The binder covered a patch of two helices and their neighbouring loops, where charged side chains border a hydrophobic stretch, on 2-amino-4-hydroxy-6-hydroxymethyldihydropteridine diphosphokinase from a Xanthomonadales bacterium. All structures and binding outcomes here were computed, not measured.

Target: MTTATTTEPRYLLLLGSNSSPERKLDLAVAGLRRRFEGLQLSQREQSRAREGGDAPDYINQAALIRSELAPAALKLALRELEKDLGRRRPSPDPLLCPIDIDLIAQIEPRPVAFAPEDLADPVARRLCGELIGDLLPVLRGL

Starting nanobody: DVQLVESGGGLVQPGGSLRLSCAASESIFSKKPMAWYRQGPGEQRELVAVILSDGSTAYADSVKGRFTISRDNAKNMVYLLMSNLRPEDTAVYYCNRGELGPWGQGTQVTVSS

Folding the sequences together gives this model.
């Protein structure tokens, strides 16, 4: 049950791909839209792969969604979406990430950081900041 | 408030099957997720399976390939089909709508060799 004073939790996600990234992000966004309410998207930004070596550049995109799922159940659903889009664990090619959908934080009803290390990256900060503005420093200080 | 009533548990042999049912007192058609949890003796309640309004599903690793969650929105029902049951599946099983709302009494599943 949802009322005007009670809202579904709101979650911040960070999407990434370095394997046909525009296409994979399009598919991930479509998957999120089918599964969750309130989808909002940042722009996309290219970045260099953290692992170095010959890994292709990433394209990243932040997203907001609403869901009544608790964080553990939400992670399980997101992991299944990654699998549907070609993600394997362990990866058959360590240089390629077909899709990565990280649960970064809960924004509502209150801020809770789940992956503060991801917000150390300037690209992640810019993209997430587009969606959550003044809450970005709050999440980084948690 | 949503009331959830679990049923369909029982005593079953290893390798056997059971279908659990969860009756909701209100419609679950408003794009709400539904989930099954279980709690073994002396253990914390753990997530087993999730089904979203679009029918997509996800499962805990311990049950993947053996359990199937489904829903019938016309009947306000959620189901858990359990196959190839093992003694470690022995638990009280609960359905719930995410983390919101109260827990029902659950339904006992006992897998005994």
């Amino acid at each position: 049950m949802t009322t005007a004073t009670t809202t579904e939790p709101r979650y911040l996600l960070l999407l990434g791909s370095n394997s046909s990234p525009e296409r994979k992000l399009d598919l991930a966004v479509a998957g999120l839209r089918r599964r969750f309410e309130g989808l909002q998207l940042s722009q996309r930004e290219q970045s260099r792969a953290r692992e170095g070596g010959d890994a292709p550049d990433y394209i990243n995109q932040a997203a907001l969604i609403r869901s009544e799922l608790a964080p553990a159940a939400l992670k399980l659903a997101l992991r299944e979406l990654e699998k549907d889009l070609g993600r394997r664990r362990p990866s058959p090619d360590p240089l390629l990430c077909p899709i990565d959908i990280d649960l970064i934080a809960q924004i509502e009803p209150r801020p809770v950081a789940f992956a503060p290390e991801d917000l150390a990256d300037p690209v992640a900060r810019r993209l997430c900041g587009e969606l959550i503005g003044d809450l970005l420093p709050v999440l980084r200080g948690l | 408030d949503v009331q959830l009533v679990e049923s369909g548990g029982g005593l079953v042999q290893p390798g056997g099957s059971l279908r659990l049912s969860c009756a909701a007192s209100e419609s679950i058609f408003s794009k709400k997720p539904m989930a099954w949890y279980r709690q073994g003796p002396g253990e914390q309640r753990e997530l087993v399976a999730v089904i979203l309004s679009d029918g997509s599903t996800a499962y805990a690793d311990s049950v993947k390939g053996r359990f199937t969650i489904s829903r019938d929105n016309a009947k306000n029902m959620v189901y858990l089909l359990m196959s190839n049951l093992r003694p470690e599946d022995t638990a009280v099983y609960y359905c719930n709508r995410g983390e919101l709302g109260p827990w029902g009494q659950g339904t006992q599943v006992t897998v005994s060799s």

Numbering is sequential along each chain. Replacements were always in the binder, each mutant being built on the baseline, the best design so far.

## Positions 32 and 52

Changing lysine 32 to tryptophan and leucine 52 to methionine was predicted to impair binding. In CDR1, Lys32 had formed salt bridges with target Glu8 and Glu68, which tryptophan cannot do. In CDR2, Leu52 had rested against target Arg35, Phe36 and Leu69. The mutant could not be placed reliably, leaving its contacts unknown.

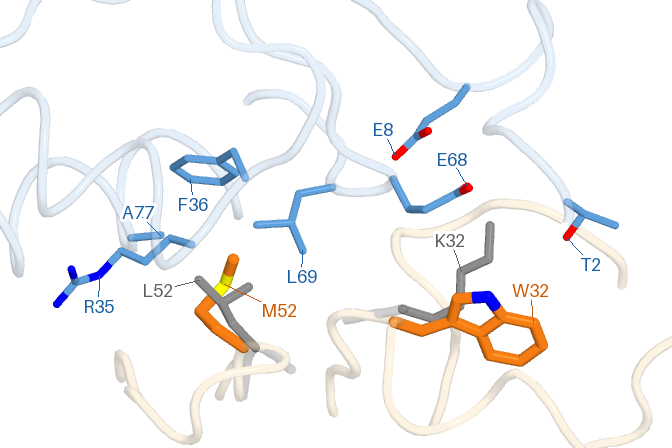
Replacements to Trp32 and Met52 near target Glu8, Glu68 and Phe36, with old side chains gray, new ones orange and target residues blue. Here and below, any dashes link polar atoms that lie close in one sampled model; the description keeps to bonds found in a majority of the models.

## Positions 33 and 97

With proline 33 to tyrosine and arginine 97 to tyrosine, predicted affinity fell. Pro33 had lain against target Glu68 and Leu69, while Arg97 in CDR3 paired with Glu68. No dependable complex emerged, perhaps because tyrosine crowded the proline's site.

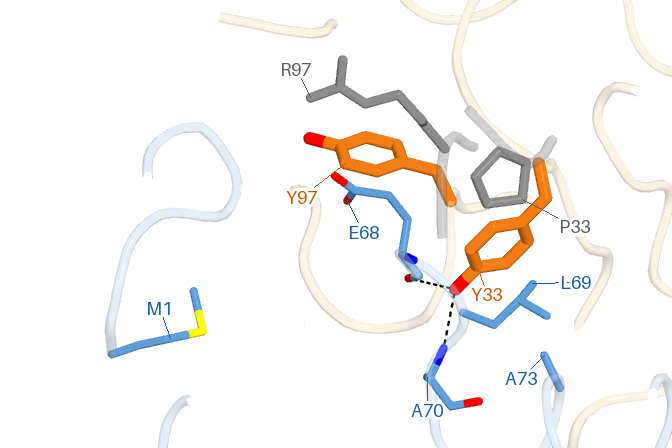
Replacements to Tyr33 and Tyr97 near target Glu68 and Leu69.

## Positions 32, 57 and 97

The mutant combining lysine 32 to isoleucine, threonine 57 to lysine and arginine 97 to tryptophan was predicted to bind worse. Thr57 had only grazed target Glu80, but the other replacements removed the positive partners of target Glu68. That may explain the uncertain docking.

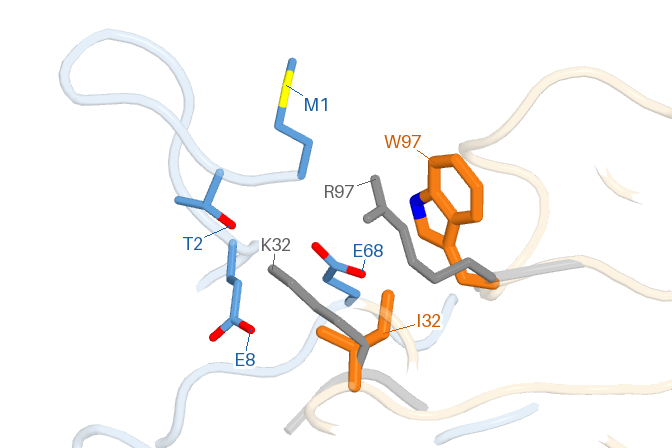
Replacements to Ile32 and Trp97, overlaid on the baseline pose near target Glu8 and Glu68.

## Positions 31 and 56

Lysine 31 to proline with serine 56 to isoleucine was expected to reduce affinity. Lys31 had no persistent contact and Ser56 merely brushed target Arg35, so the old contacts did not explain why the mutant lacked a reliable placement.

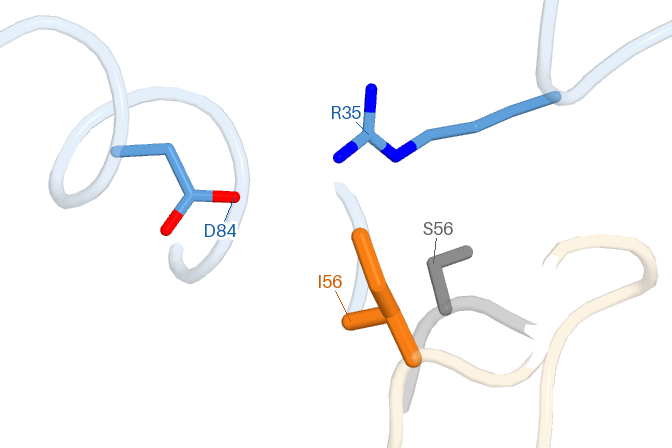
The Ile56 replacement near target Arg35 and Asp84.

## Positions 57 and 59

Threonine 57 to asparagine and tyrosine 59 to histidine were together predicted to improve binding, and became the baseline. Both positions stayed marginal, beside target Glu80 and Leu76 respectively. The binder shifted, however: Val50 met target Leu76 and Asp54 formed a salt bridge with target Arg34, while Leu100 left Glu68. The benefit was probably indirect.

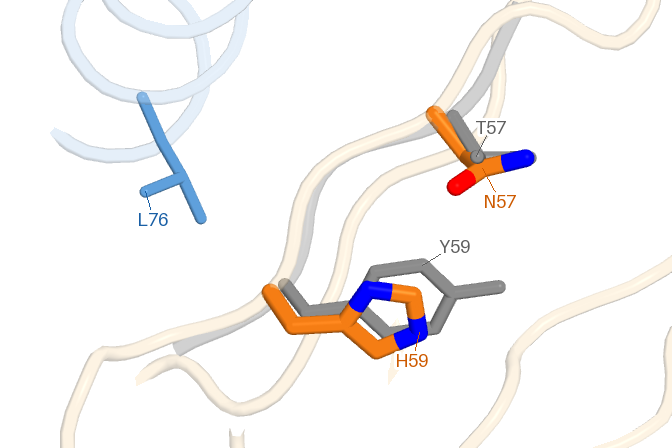
Replacements to Asn57 and His59, with target Leu76.

## Positions 52, 57 and 98

Predicted affinity rose sharply with leucine 52 to valine, asparagine 57 to threonine and glycine 98 to asparagine, all carried forward. Val52 kept contact with target Arg35 but gave up Phe36, while Thr57 and Asn98 remained peripheral. Arg35 gained a backbone hydrogen bond from binder Ser53, a salt bridge from Asp54 and a hydrogen bond from Ser56. The shorter valine may have let CDR2 settle around it.

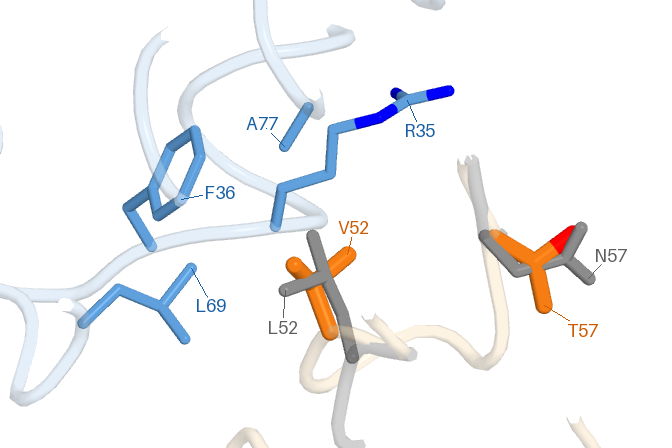
Replacements to Val52 and Thr57, with target Arg35, Phe36 and Leu69.

## Positions 53 and 56

A mutant carrying serine 53 to aspartate and serine 56 to glutamate was predicted to bind far more weakly. Ser53 had hydrogen-bonded to the backbone of target Arg34 and Arg35, and Ser56 to Arg35. Acids might seem suited to arginines, but no convincing complex formed. Carboxylates cannot donate hydrogen bonds as serine does, and may have repelled binder Asp54.

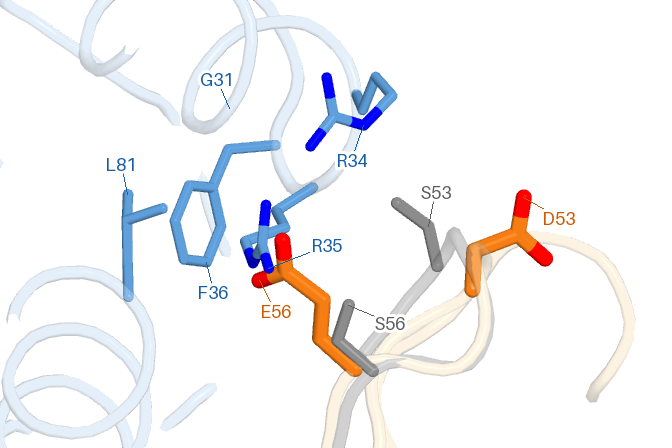
Replacements to Asp53 and Glu56, overlaid on the baseline pose near target Arg34 and Arg35.

## Positions 53 and 54

Serine 53 to asparagine with aspartate 54 to valine was predicted to bind worse. Asn53 kept the backbone hydrogen bond to target Arg34 but lost that to Arg35. Val54 fell out of contact, forfeiting the aspartate's salt bridges to both arginines, which probably outweighed new packing by binder Val50 and Ser56.

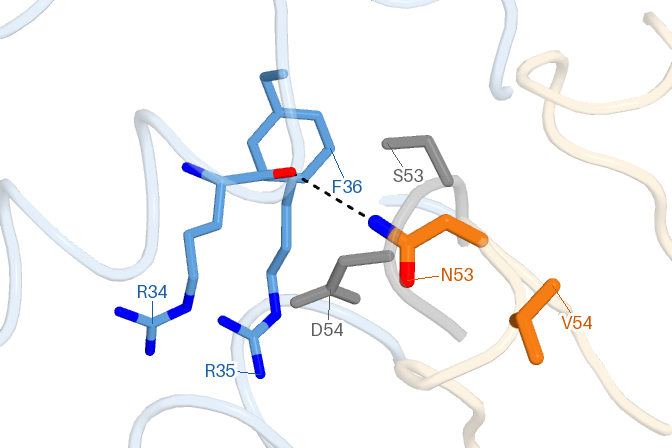
Replacements to Asn53 and Val54 beside target Arg34 and Arg35.

## Positions 52 and 54

Valine 52 to leucine and aspartate 54 to tyrosine were expected to reduce affinity greatly. The mutant's position was unresolved. Added bulk where Val52 had met target Arg35, and loss of the charge pairing with Arg34 and Arg35, were both plausible causes.

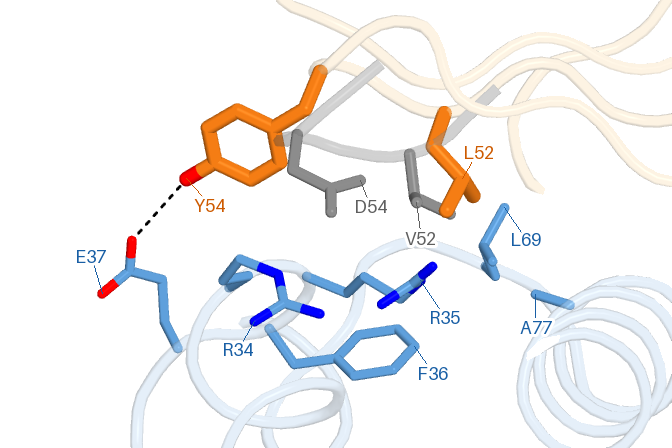
Replacements to Leu52 and Tyr54 near target Arg34, Arg35 and Phe36.

## Positions 53 and 101

The mutant with serine 53 to threonine and glycine 101 to aspartate was predicted to bind more tightly, and became the baseline. Thr53 lost the backbone hydrogen bond to target Arg34 but kept that to Arg35, and now also pressed against Arg35. Position 101 made no lasting contact either way, so threonine's extra methyl group was the likelier contributor.

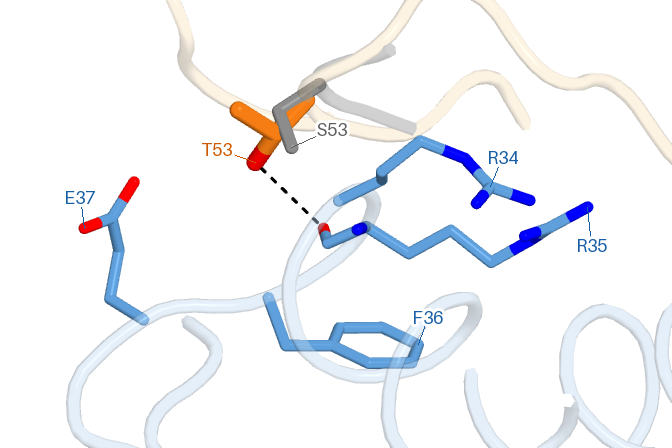
The Thr53 replacement beside target Arg34, Arg35 and Phe36.

## Positions 54 and 99

After aspartate 54 to asparagine and glutamate 99 to glutamine, predicted affinity fell steeply. Asp54 had paired with target Arg34, and Glu99 had lain against target Ala70. The amides preserved size, yet docking became unreliable, suggesting that one or both negative charges mattered.

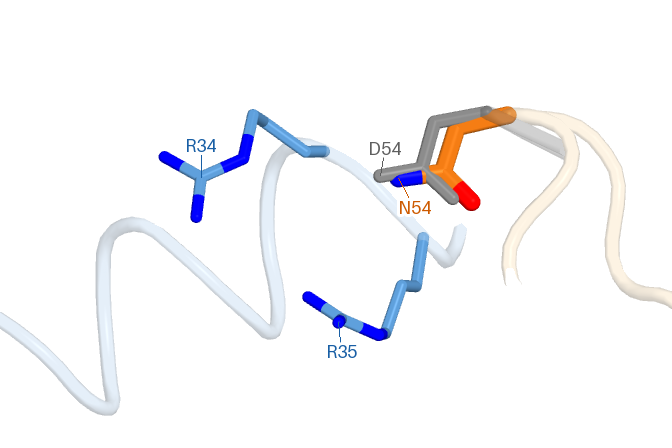
The Asn54 replacement near target Arg34 and Arg35.

## Positions 35 and 97

Alanine 35 to valine with arginine 97 to tyrosine left predicted binding about the same, and was not kept. Val35 just reached target Leu69 and Ala73, where alanine had not. Tyr97 stayed against target Glu68 without the salt bridge, and binder Val50 and Thr53 lost some packing. Arg97's charge therefore seemed dispensable in this setting.

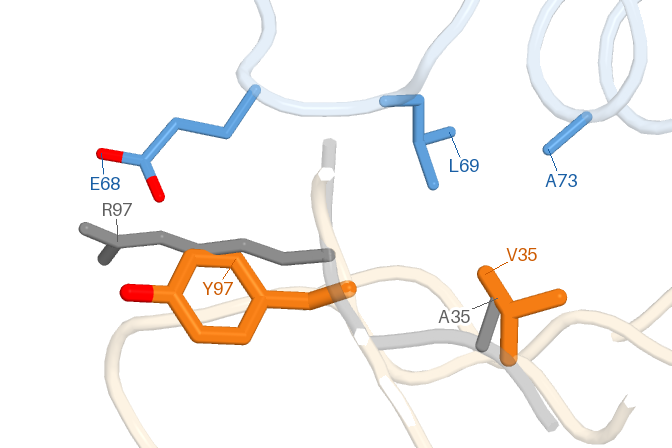
Replacements to Val35 and Tyr97 near target Glu68, Leu69 and Ala73.

## Positions 52 and 99

Valine 52 to leucine with glutamate 99 to threonine was predicted to impair binding severely. Leu52 reached target Ala77 as well as Arg35, and Thr99 still met Ala70. However, binder Thr53, Asp54 and Arg97 lost their packing against target Arg35, Arg34 and Glu68 respectively. Leucine may have propped CDR2 away, though the lost charge at 99 could also have contributed.

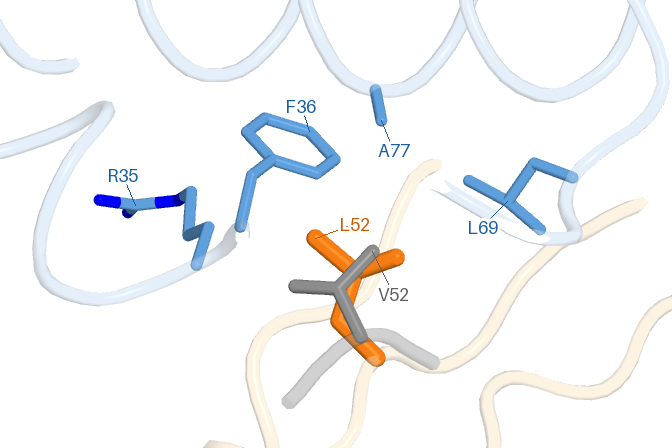
The Leu52 replacement near target Arg35 and Ala77.

## Positions 33, 35 and 54

Combining proline 33 to valine, alanine 35 to leucine and aspartate 54 to asparagine gave a mutant predicted to bind much worse. Pro33 had touched target Leu69, whereas Ala35 had no stable contact. No trustworthy arrangement was found, and removing Asp54's salt bridge to target Arg34 was again a possible cause.

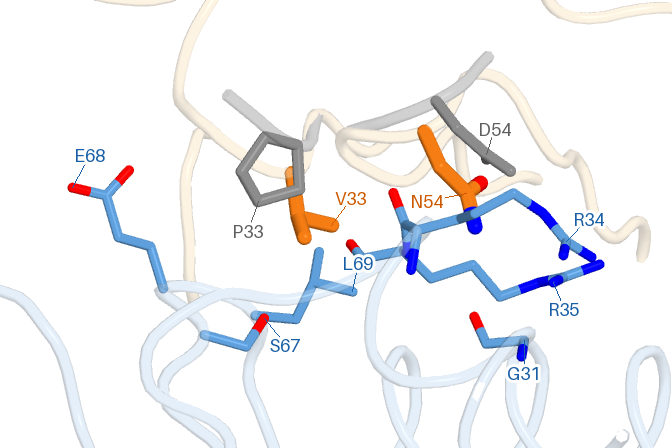
Replacements to Val33 and Asn54, overlaid on the baseline pose near target Leu69 and Arg34.

## Positions 56 and 58

Serine 56 to lysine and alanine 58 to leucine were expected to reduce affinity substantially. Lys56 lost the hydrogen bond to target Arg35, a like charge. Leu58 added target Ala77 to alanine's contacts with Leu76 and Glu80, but the binder moved. Although Pro33 and Asn98 gained contacts, Val50 left target Leu69 and Leu76, and Val52 left Arg35, suggesting that leucine acted as a wedge.

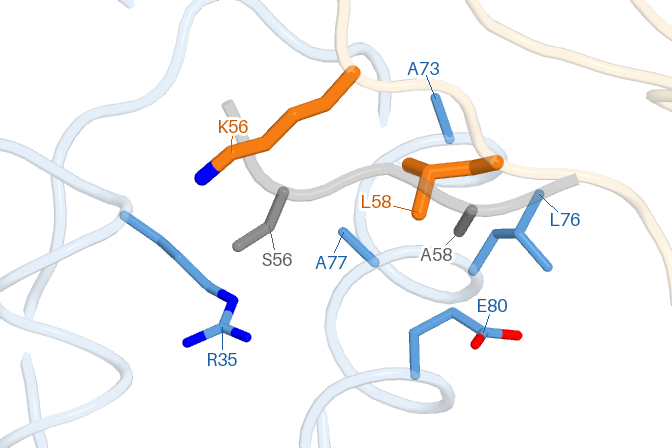
Replacements to Lys56 and Leu58 near target Arg35, Leu76 and Glu80.

## Positions 56 and 58 again

Predicted affinity also fell heavily for serine 56 to lysine with alanine 58 to glycine, and the complex was poorly defined. Glycine removed the methyl group that had met target Leu76 and Glu80. Lysine facing target Arg35 was common to both mutants and so a likely liability, though never tested alone.

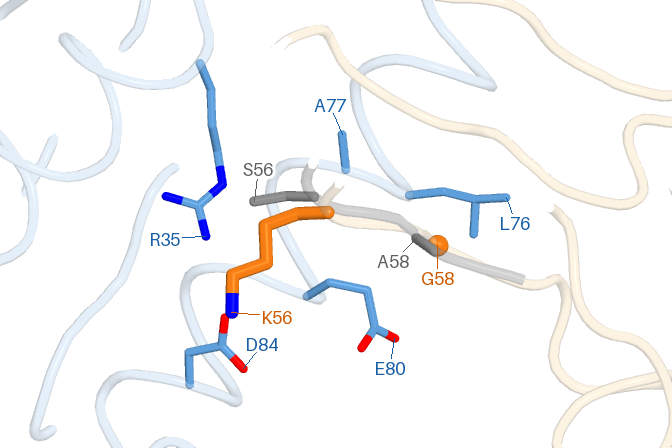
Replacements to Lys56 and Gly58 near target Arg35, Leu76 and Glu80.

## Positions 53 and 100

Threonine 53 to isoleucine with leucine 100 to arginine was expected to enhance affinity, and both were kept. Ile53 hydrogen-bonded to target Arg35 backbone to backbone, needing no hydroxyl, and extended its packing to Phe36 and Glu37. Where Leu100 had been out of contact, Arg100 lay against target Pro9 and took over the Glu68 salt bridge from binder Arg97. Either replacement could have supplied the gain.

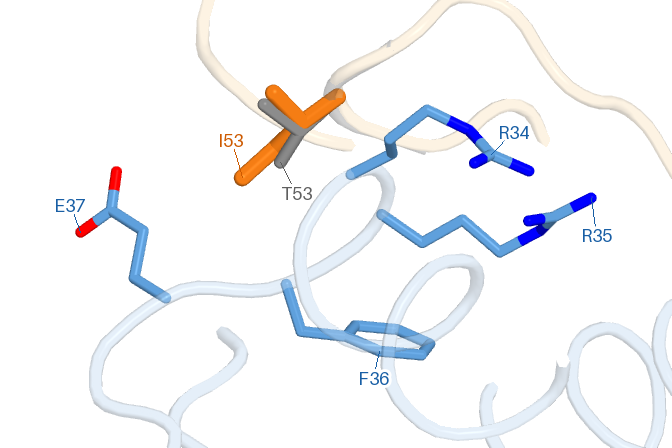
The Ile53 replacement beside target Arg35, Phe36 and Glu37.

## What the target wants

That last mutant was the best overall, with a confidently modelled interface and much tighter predicted binding than the start. It differed by Val52, Ile53, His59, Asn98, Arg100 and Asp101.

Final nanobody: DVQLVESGGGLVQPGGSLRLSCAASESIFSKKPMAWYRQGPGEQRELVAVIVIDGSTAHADSVKGRFTISRDNAKNMVYLLMSNLRPEDTAVYYCNRNERDPWGQGTQVTVSS

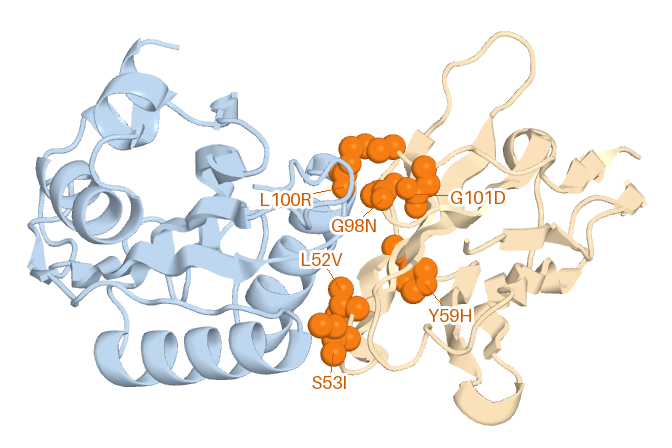
The final complex, with the target pale blue, the binder pale orange and side chains differing from the start as orange spheres.

The predictions favored a close CDR2 fit around target Arg34 and Arg35: compact valine at 52, a β-branched residue at 53, aspartate at 54 for the salt bridge and serine at 56 for the hydrogen bond. Binder Pro33, Leu47, Val50 and Ala58 provided nonpolar cover for the target stretch from Leu69 to Glu80. In CDR3, the favored arrangement had Glu99 against target Ala70 and a positive partner for target Glu68, finally Arg100.

The predictions disfavored mutants that neutralized 54, restored leucine at 52, put acids at 53 and 56 or lysine at 56, or replaced Pro33, Ala58 or Glu99. Because replacements always came in groups, these individual preferences remained inferences.